Designing a minibinder against a DUF302 protein

The target is a DUF302 domain-containing protein from Candidatus Thioglobus.

Target sequence: MKTNITAKLLLLITGIYFSNTTWANTVISTSVDNTYEDIRSNLIDGIEQRALNISKIYHASDMLNRTKDSISNAKEIYHQAEIIEFCSASISHQLVLANHLNISACPFKIALYTLSNNSKQTHLVYTKLKPLDQQSEAPTIKANKLIQSLIENVTW

Starting binder: SDEDLSPEETEETVRDIEQNAAYNEAMQAEYRRATGGRETPAAAAAASDDYEYGSDPELSKFFGFNPRFNPARVQAYIDRLRAR

Computed backbone of the complex, before any changes:
């Protein structure tokens, strides 16, 4: 009886310890020693050659830098930054067929940027999709592999 | 990376690309019907780095339309995937 109480307490402590995950495990970033314009052009080419549909490119650094003086303690973080929104008709249909809540994963996004304090590297970043359920696993993996493939094609 | 795909993964990837291309071909045809045969901006846009996605208000009426869709370029990519 006393040893069982001690074992249950140790399992609770272990369970609490394993529940503390880092918040950074869902963001995937890569950097490459190449110009922003070449990486941007090659990324768009990679999207277009796969018959993927770019819906919008957001000029994130322009917006942030224009509003910097209106925000307390704001700094110029990015020299250049854009967010590319795109979709795959094939994968999007597979996602919503698996679970209608997967509409929340569309469109896919890749952000690219250079830092104001060191613009020799171009950074690419995305948030890894997590499957909503078992039926969503296959199309979610396909989405993540597509995004990873697009980035790997331009990072060398 | 697409370069590390097994033959089975290559053909699955190709099927997804072909489905995307078929969707885009259908949307190009709908655009031509709705506009009385007006050419899509794809040919001019394919030659231009200045193209701004989302800038054409007529295209906003066509959900999921890809103004830079180029079927020959897509087929060339498919052929490269299969040649590995």

All structures and binding outcomes here are computer predictions, not measurements.

1. Problem: Binder Q19 hydrogen-bonds to target S90 and binder Y23 rests on target A89, while binder Q28 and A47 have no steady contact. After Q19→E, Y23→F, Q28→E and A47→Q, how well does this binder bind? Solution: Better, by prediction, and this mutant becomes the running best, on which further substitutions are made. E19 and F23 keep the same partners, and binder E52 gains a salt bridge to target R40 but nears the like-charged E82. The contacts single out no cause.

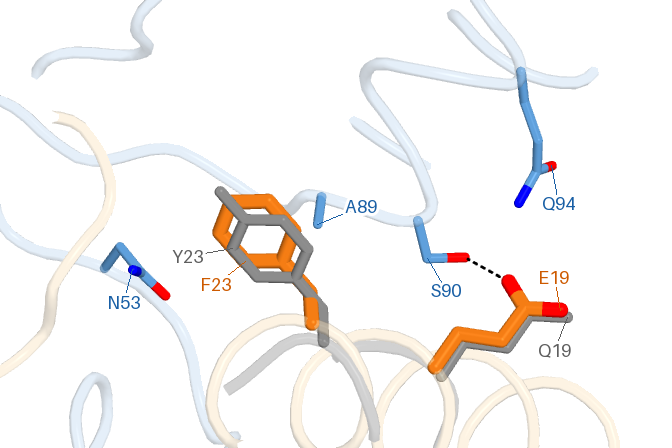
Q19→E and Y23→F near target A89 and S90, with old side chains gray, new ones orange and target residues blue. Here and below, any dashes link polar atoms that lie close in one sampled model; the description keeps to bonds found in a majority of the models.

2. Problem: Binder D2 and D16 form salt bridges with target R50 and K142, while binder I17 and V74 lie against target R50 and A51. Are D2→Y, D16→L, I17→Q and V74→L bad news for binding? Solution: Yes, predicted binding is far worse. The binder cannot be placed reliably, so its new contacts are unknown. Removing two acids that face positive charges is a plausible cause.

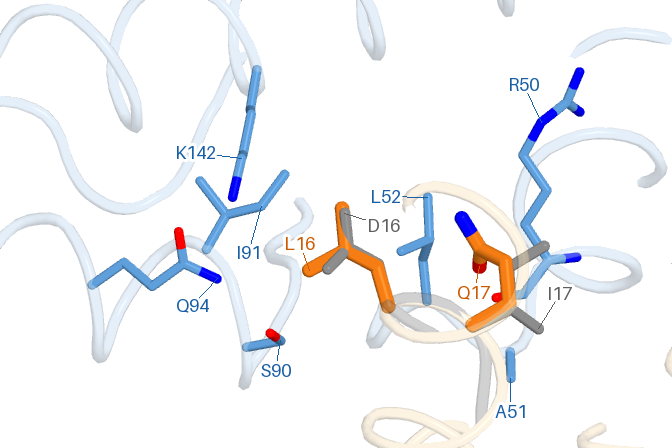
D16→L and I17→Q near target R50, S90 and K142.

3. Problem: Binder E52 pairs with target R40 and hydrogen-bonds to target H59; binder A26, A44 and Q47 lack lasting contacts. Identify the impact of A26→R, A44→E, Q47→A and E52→D on binding strength. Solution: Computed strength decreases sharply. D52 pairs with target K56 instead. The shorter acid may miss its old partners, though the other substitutions could act indirectly.

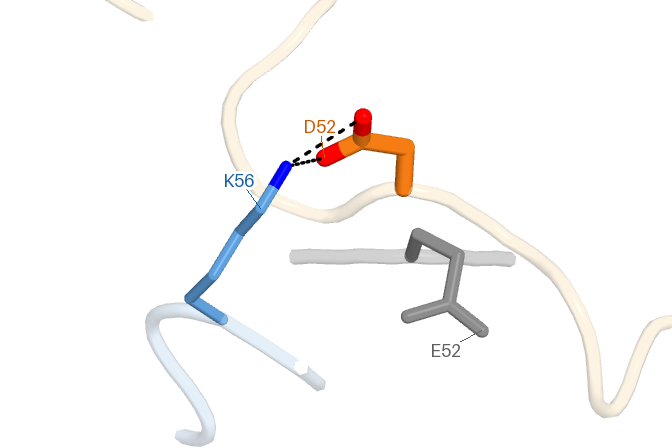
E52→D near target K56, with the old binder laid onto the new pose.

4. Problem: Binder E52 reaches target R40 and H59, and binder Y53 meets target E48, I54 and I57. Binder R73 bridges target D45 and E48, and binder R80 hydrogen-bonds to target Q49. Would E52→H, Y53→M, R73→E and R80→K help or hurt? Solution: They are predicted to hurt greatly. H52 and K80 lose steady contact, M53 lies on target S55, and E73 only grazes target Q49. Target D45 and E48 probably repel an acid at 73.

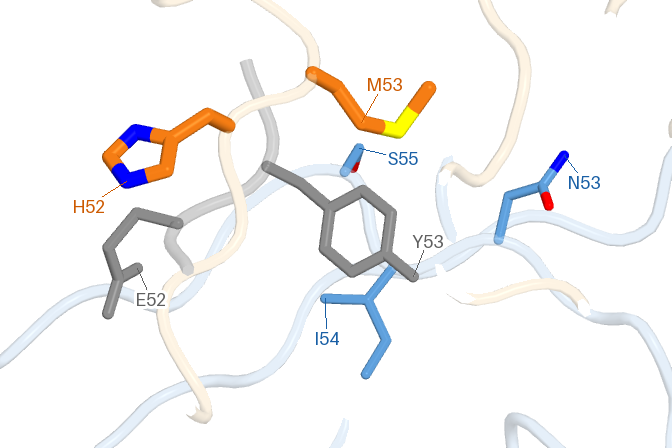
Y53→M and E52→H near target I54 and S55, with the old binder laid onto the new pose.

5. Problem: Binder S1, E19 and F23 touch target E152, S90 and A89 respectively, and binder E52 reaches target R40 and H59. How well does the binder bind after S1→N, E19→Q, F23→Y and E52→D? Solution: Much less well than the running best, by prediction. The first three positions keep their contacts, but D52 holds none, so shortening this acid may again contribute.

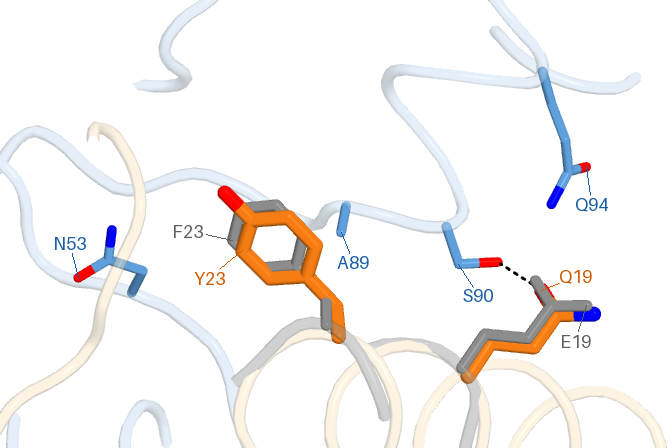
E19→Q and F23→Y near target A89 and S90.

6. Problem: Binder D16 engages target S90, Q94 and K142, with binder E19 also on S90. Binder R73 and R80 cover target D45, E48 and Q49. Are D16→S, E19→R, R73→M and R80→M bad news? Solution: Yes, modelled binding is weaker. S16 brushes target S90, R19 hydrogen-bonds to it, M73 lies against target E48 and Q49, and M80 disengages. Nonpolar contact seems not to repay the lost salt bridges.

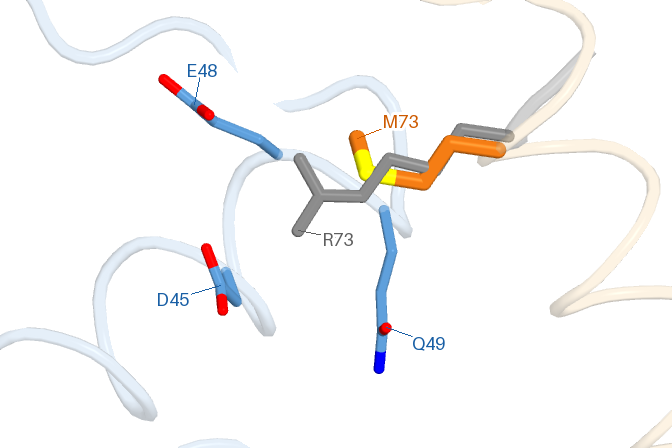
R73→M near target D45, E48 and Q49.

7. Problem: Binder D16 pairs with target K142, binder A21 grazes target A51, and binder R68 and R73 share target E48. Identify the impact of D16→Y, A21→V, R68→N and R73→Y. Solution: Predicted strength falls steeply. Y16 settles among target L52, S88, S90, I91 and L146, Y73 meets target E48 and Q49, and V21 and N68 make only glancing contact. The lost charge pairs probably outweigh the added packing.

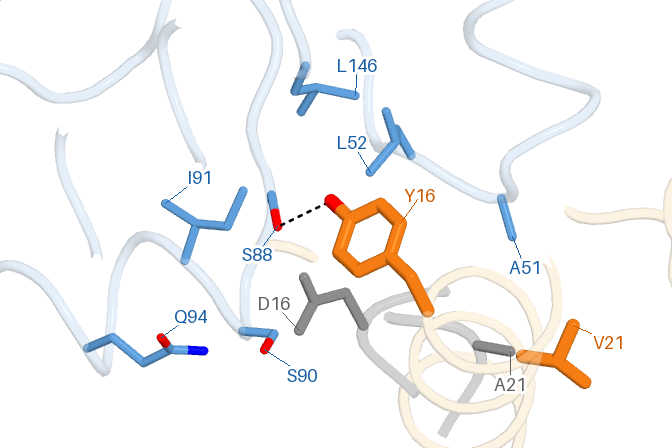
D16→Y and A21→V near target A51, S88, I91 and L146.

8. Problem: Binder S1 and E19 hydrogen-bond to target E152 and S90, and binder R68 and R73 pair with target E48. Would S1→A, E19→R, R68→T and R73→V help or hurt? Solution: They hurt badly in the prediction. A1 and T68 still touch their partners, V73 rests on target Q49, and R19 approaches target K142. Lost salt bridges and repulsion between positive charges may both matter.

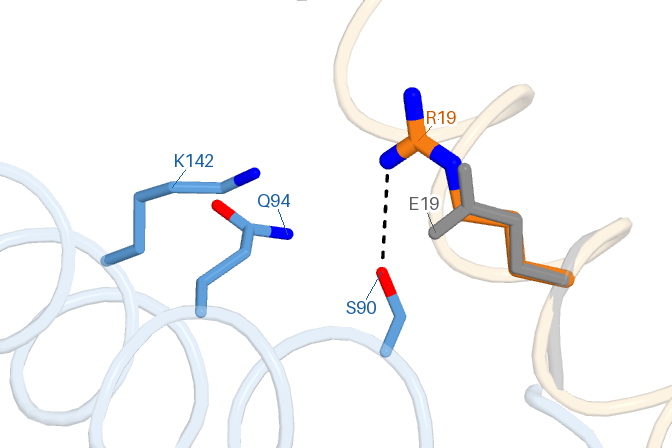
E19→R near target S90, Q94 and K142.

9. Problem: Binder E12 pairs with target K142, binder N66 skims target L52 and N53, and binder V74 and Y77 cover target Q49, R50 and A51. After E12→Y, N66→W, V74→H and Y77→L, how well does the binder bind? Solution: Far less well, as modelled. Packing persists and W66 gains a backbone hydrogen bond to target I54. However, Y12 loses the salt bridge and L77 loses a hydrogen bond to target R50, which may explain the drop.

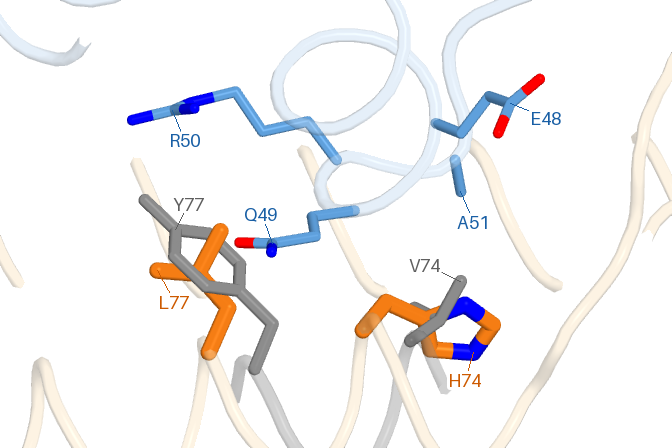
V74→H and Y77→L near target Q49, R50 and A51.

10. Problem: Binder S1, E19 and F23 touch target E152, S90 and A89, while binder Q47 has no steady partner. Are S1→N, E19→Q, F23→Y and Q47→A bad news? Solution: Yes, expected binding is far weaker. N1 only grazes target E152 and binder E52 loses target R40, but Q19 and Y23 keep their contacts. These modest changes hardly explain so large a loss.

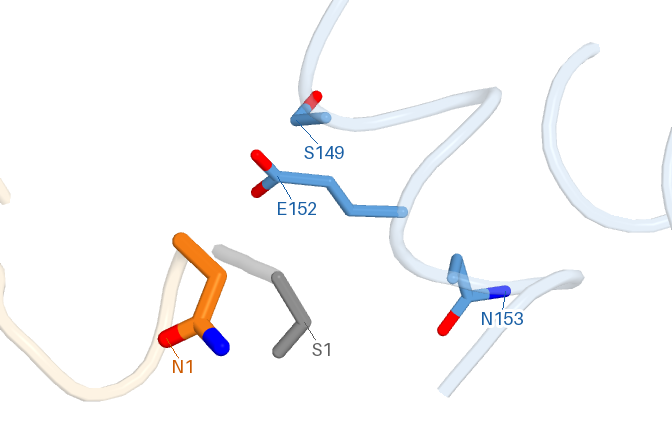
S1→N near target S149, E152 and N153.

11. Problem: Binder E12, I17 and E19 meet target K142, R50 and S90, and binder R73 bridges target D45 and E48. Identify the impact of E12→K, I17→Y, E19→S and R73→K. Solution: Computed strength decreases greatly, and no trustworthy arrangement of the complex emerges. A lysine facing target K142 is one suspect.

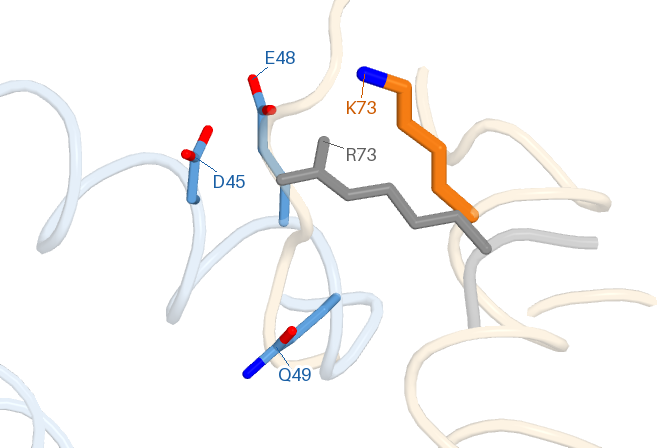
R73→K near target D45, E48 and Q49, with the mutant laid onto the earlier pose.

12. Problem: Binder F69 and V74 lie on target A51, binder R73 bridges target D45 and E48, and binder Y77 hydrogen-bonds to target R50. Would F69→M, R73→Y, V74→E and Y77→W help or hurt? Solution: The predicted harm is large. M69 leaves target A51 while E74 stays, Y73 hydrogen-bonds to target D45, and W77 packs without the old hydrogen bond. Swapping positive for negative charge near the target's acids is probably unfavorable.

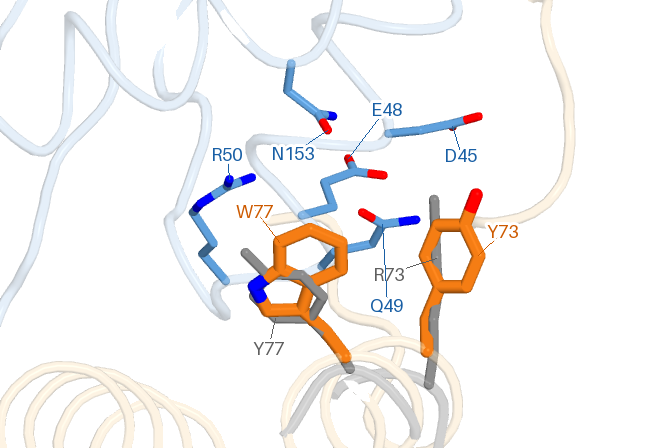
R73→Y and Y77→W near target D45, Q49 and R50.

13. Problem: Binder S1, E12, R68 and F69 contact target E152, K142, E48 and A51 respectively. How well does the binder bind after S1→N, E12→P, R68→W and F69→M? Solution: Much less well, by prediction. The binder shifts, with P12 against target K142, K145 and L146, and W68 scarcely reaching target E48. Both positions lose salt bridges, and proline may distort the first helix.

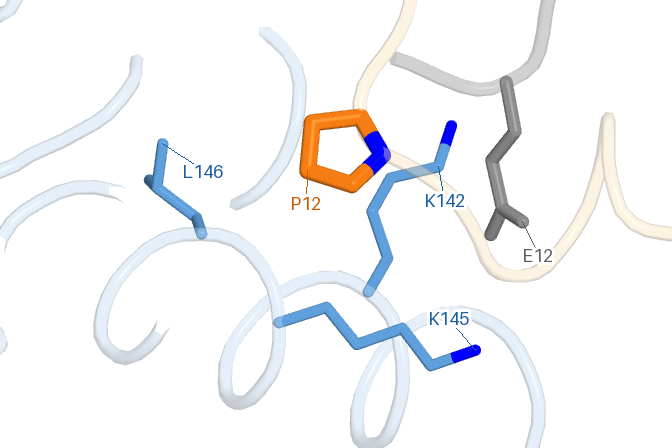
E12→P near target K142, K145 and L146, with the old binder laid onto the new pose.

14. Problem: Binder D2 pairs with target R50, while binder E19, Y53 and R80 hydrogen-bond to target S90, E48 and Q49. Are D2→Q, E19→K, Y53→W and R80→Q bad news? Solution: Yes, modelled binding is much weaker. Q2 meets target S149, K19 rests on target S90, and W53 covers target I44, I54 and I57. The polar links named above all vanish, probably costing more than the larger ring returns.

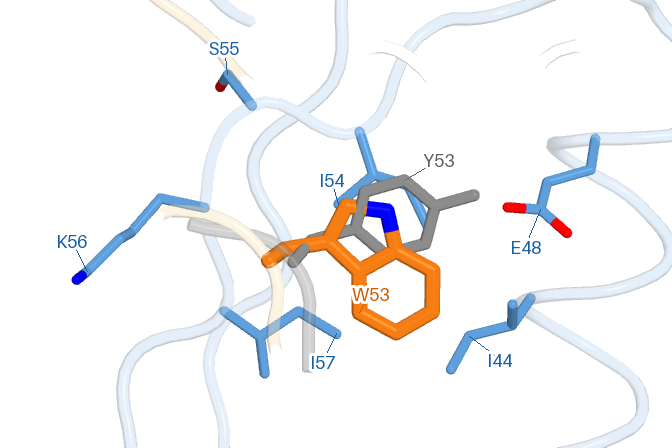
Y53→W near target I44, E48, I54 and I57.

15. Problem: Binder T13, E25, P41 and F63 make no lasting target contact. Identify the impact of T13→R, E25→A, P41→E and F63→P. Solution: Predicted strength increases, and this mutant becomes the running best. R13 sits near the like-charged target R50, the other three remain out of contact, and binder N66 now hydrogen-bonds to target N53. The contacts give no clear explanation; removing a helix proline and adding a loop proline might steady the binder.

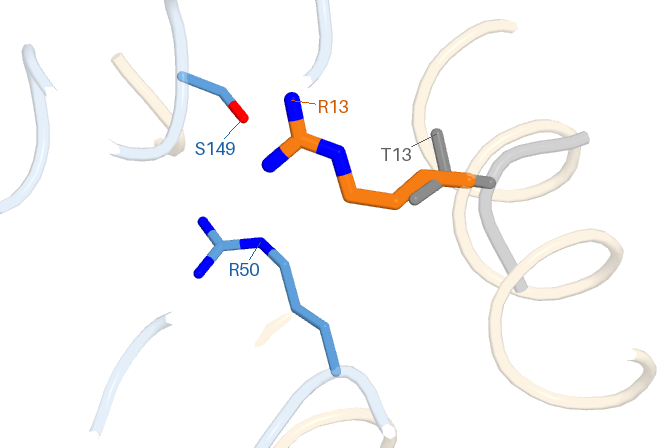
T13→R near target R50 and S149.

16. Problem: Binder E9 and A21 graze target K145 and A51, binder I17 lies on target R50, and binder Y53 engages target E48, I54, K56 and I57. Would E9→I, I17→Y, A21→M and Y53→E help or hurt? Solution: They are expected to hurt severely. Y17 and M21 keep similar contacts and I9 has none, while E53 trades its partners for target S55. An acid probably covers the target's isoleucines poorly.

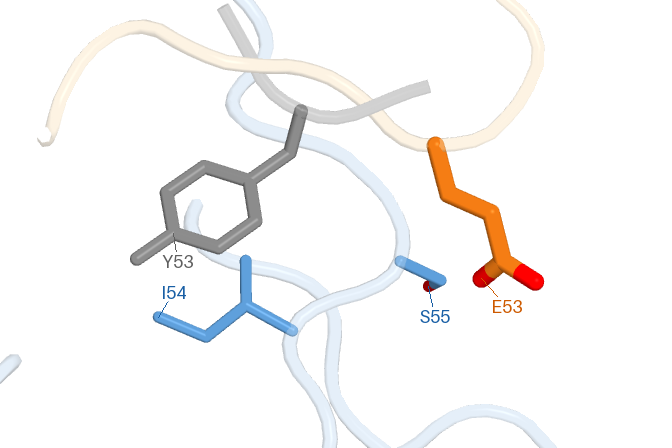
Y53→E near target I54 and S55, with the old binder laid onto the new pose.

17. Problem: Binder E3 has no steady partner, binder E9 skims target K145, and binder R68 and R73 together hold target D45 and E48. After E3→Q, E9→A, R68→Y and R73→A, how well does the binder bind? Solution: Far less well, as computed. Y68 leans on target E48 and A73 just reaches target Q49. Losing the arginines' salt bridges is the likeliest cause.

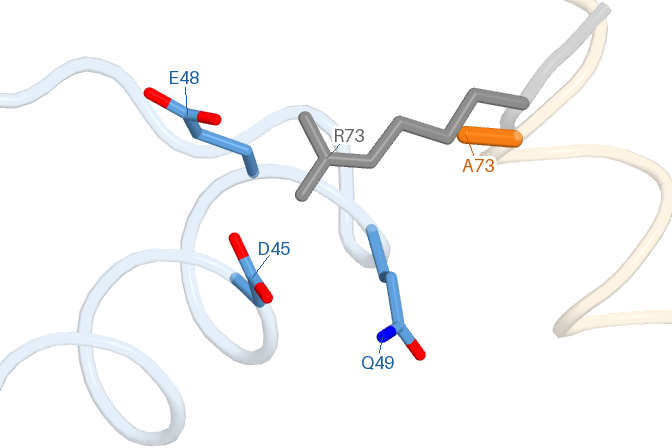
R73→A near target D45, E48 and Q49.

18. Problem: Binder D16 pairs with target K142, and binder N20 hydrogen-bonds to target S88 and the backbone of A89 and S90. Binder V74 and Y77 cover target Q49 to A51. Are D16→N, N20→Y, V74→F and Y77→D bad news? Solution: Yes, predicted binding is far poorer, and the binder's placement is uncertain. A bulky tyrosine may not fit where the small amide met the target's backbone.

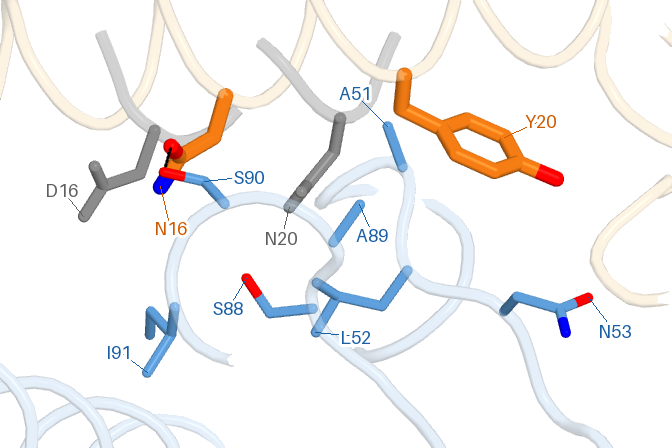
N20→Y and D16→N near target S88, A89 and S90.

19. Problem: Binder R13 is near target R50, binder E19 and Y77 hydrogen-bond to target S90 and R50, and binder R73 bridges target D45 and E48. Identify the impact of R13→W, E19→R, R73→Q and Y77→Q. Solution: Modelled strength decreases. W13 lies across target K142, K145 and L146, R19 nears the positive K142, and Q73 and Q77 touch only target Q49. New packing may partly offset the poorer charge match.

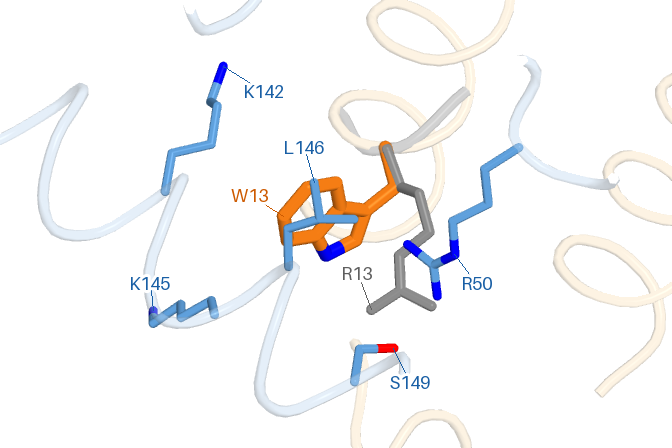
R13→W near target R50, K142, K145 and L146.

The best design overall is mutant 15, which carries Q19→E, Y23→F, Q28→E and A47→Q along with T13→R, E25→A, P41→E and F63→P. It is predicted to bind better than the start, with a confidently modelled interface.

Final binder: SDEDLSPEETEERVRDIEENAAFNAAMEAEYRRATGGRETEAAAAAQSDDYEYGSDPELSKFPGFNPRFNPARVQAYIDRLRAR

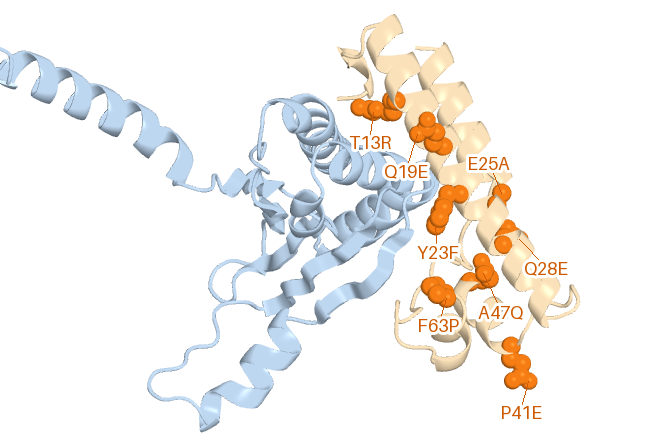
The final complex, with the target pale blue, the binder pale orange and side chains that differ from the start as orange spheres.

What does this target want? Substitutions always came in groups, so each preference is an inference. The predictions favor matched charges: binder arginines at 68 and 73 facing the target's D45 and E48 patch, and binder acids at 2, 12 and 16 facing target R50 and K142.

They also favor a small amide at binder position 20 for target S88 to S90, with binder E19 and F23 alongside. Binder tyrosines at 53 and 77 combine packing with hydrogen bonds, while nonpolar binder I17, F69 and V74 cover target R50 and A51.

The predictions disfavor trading salt bridges for bulk, shortening binder E52, or placing a positive charge at binder 12 or 19, near target K142. Both predicted gains left the binder's salt-bridging residues in place and changed mostly positions without steady target contact.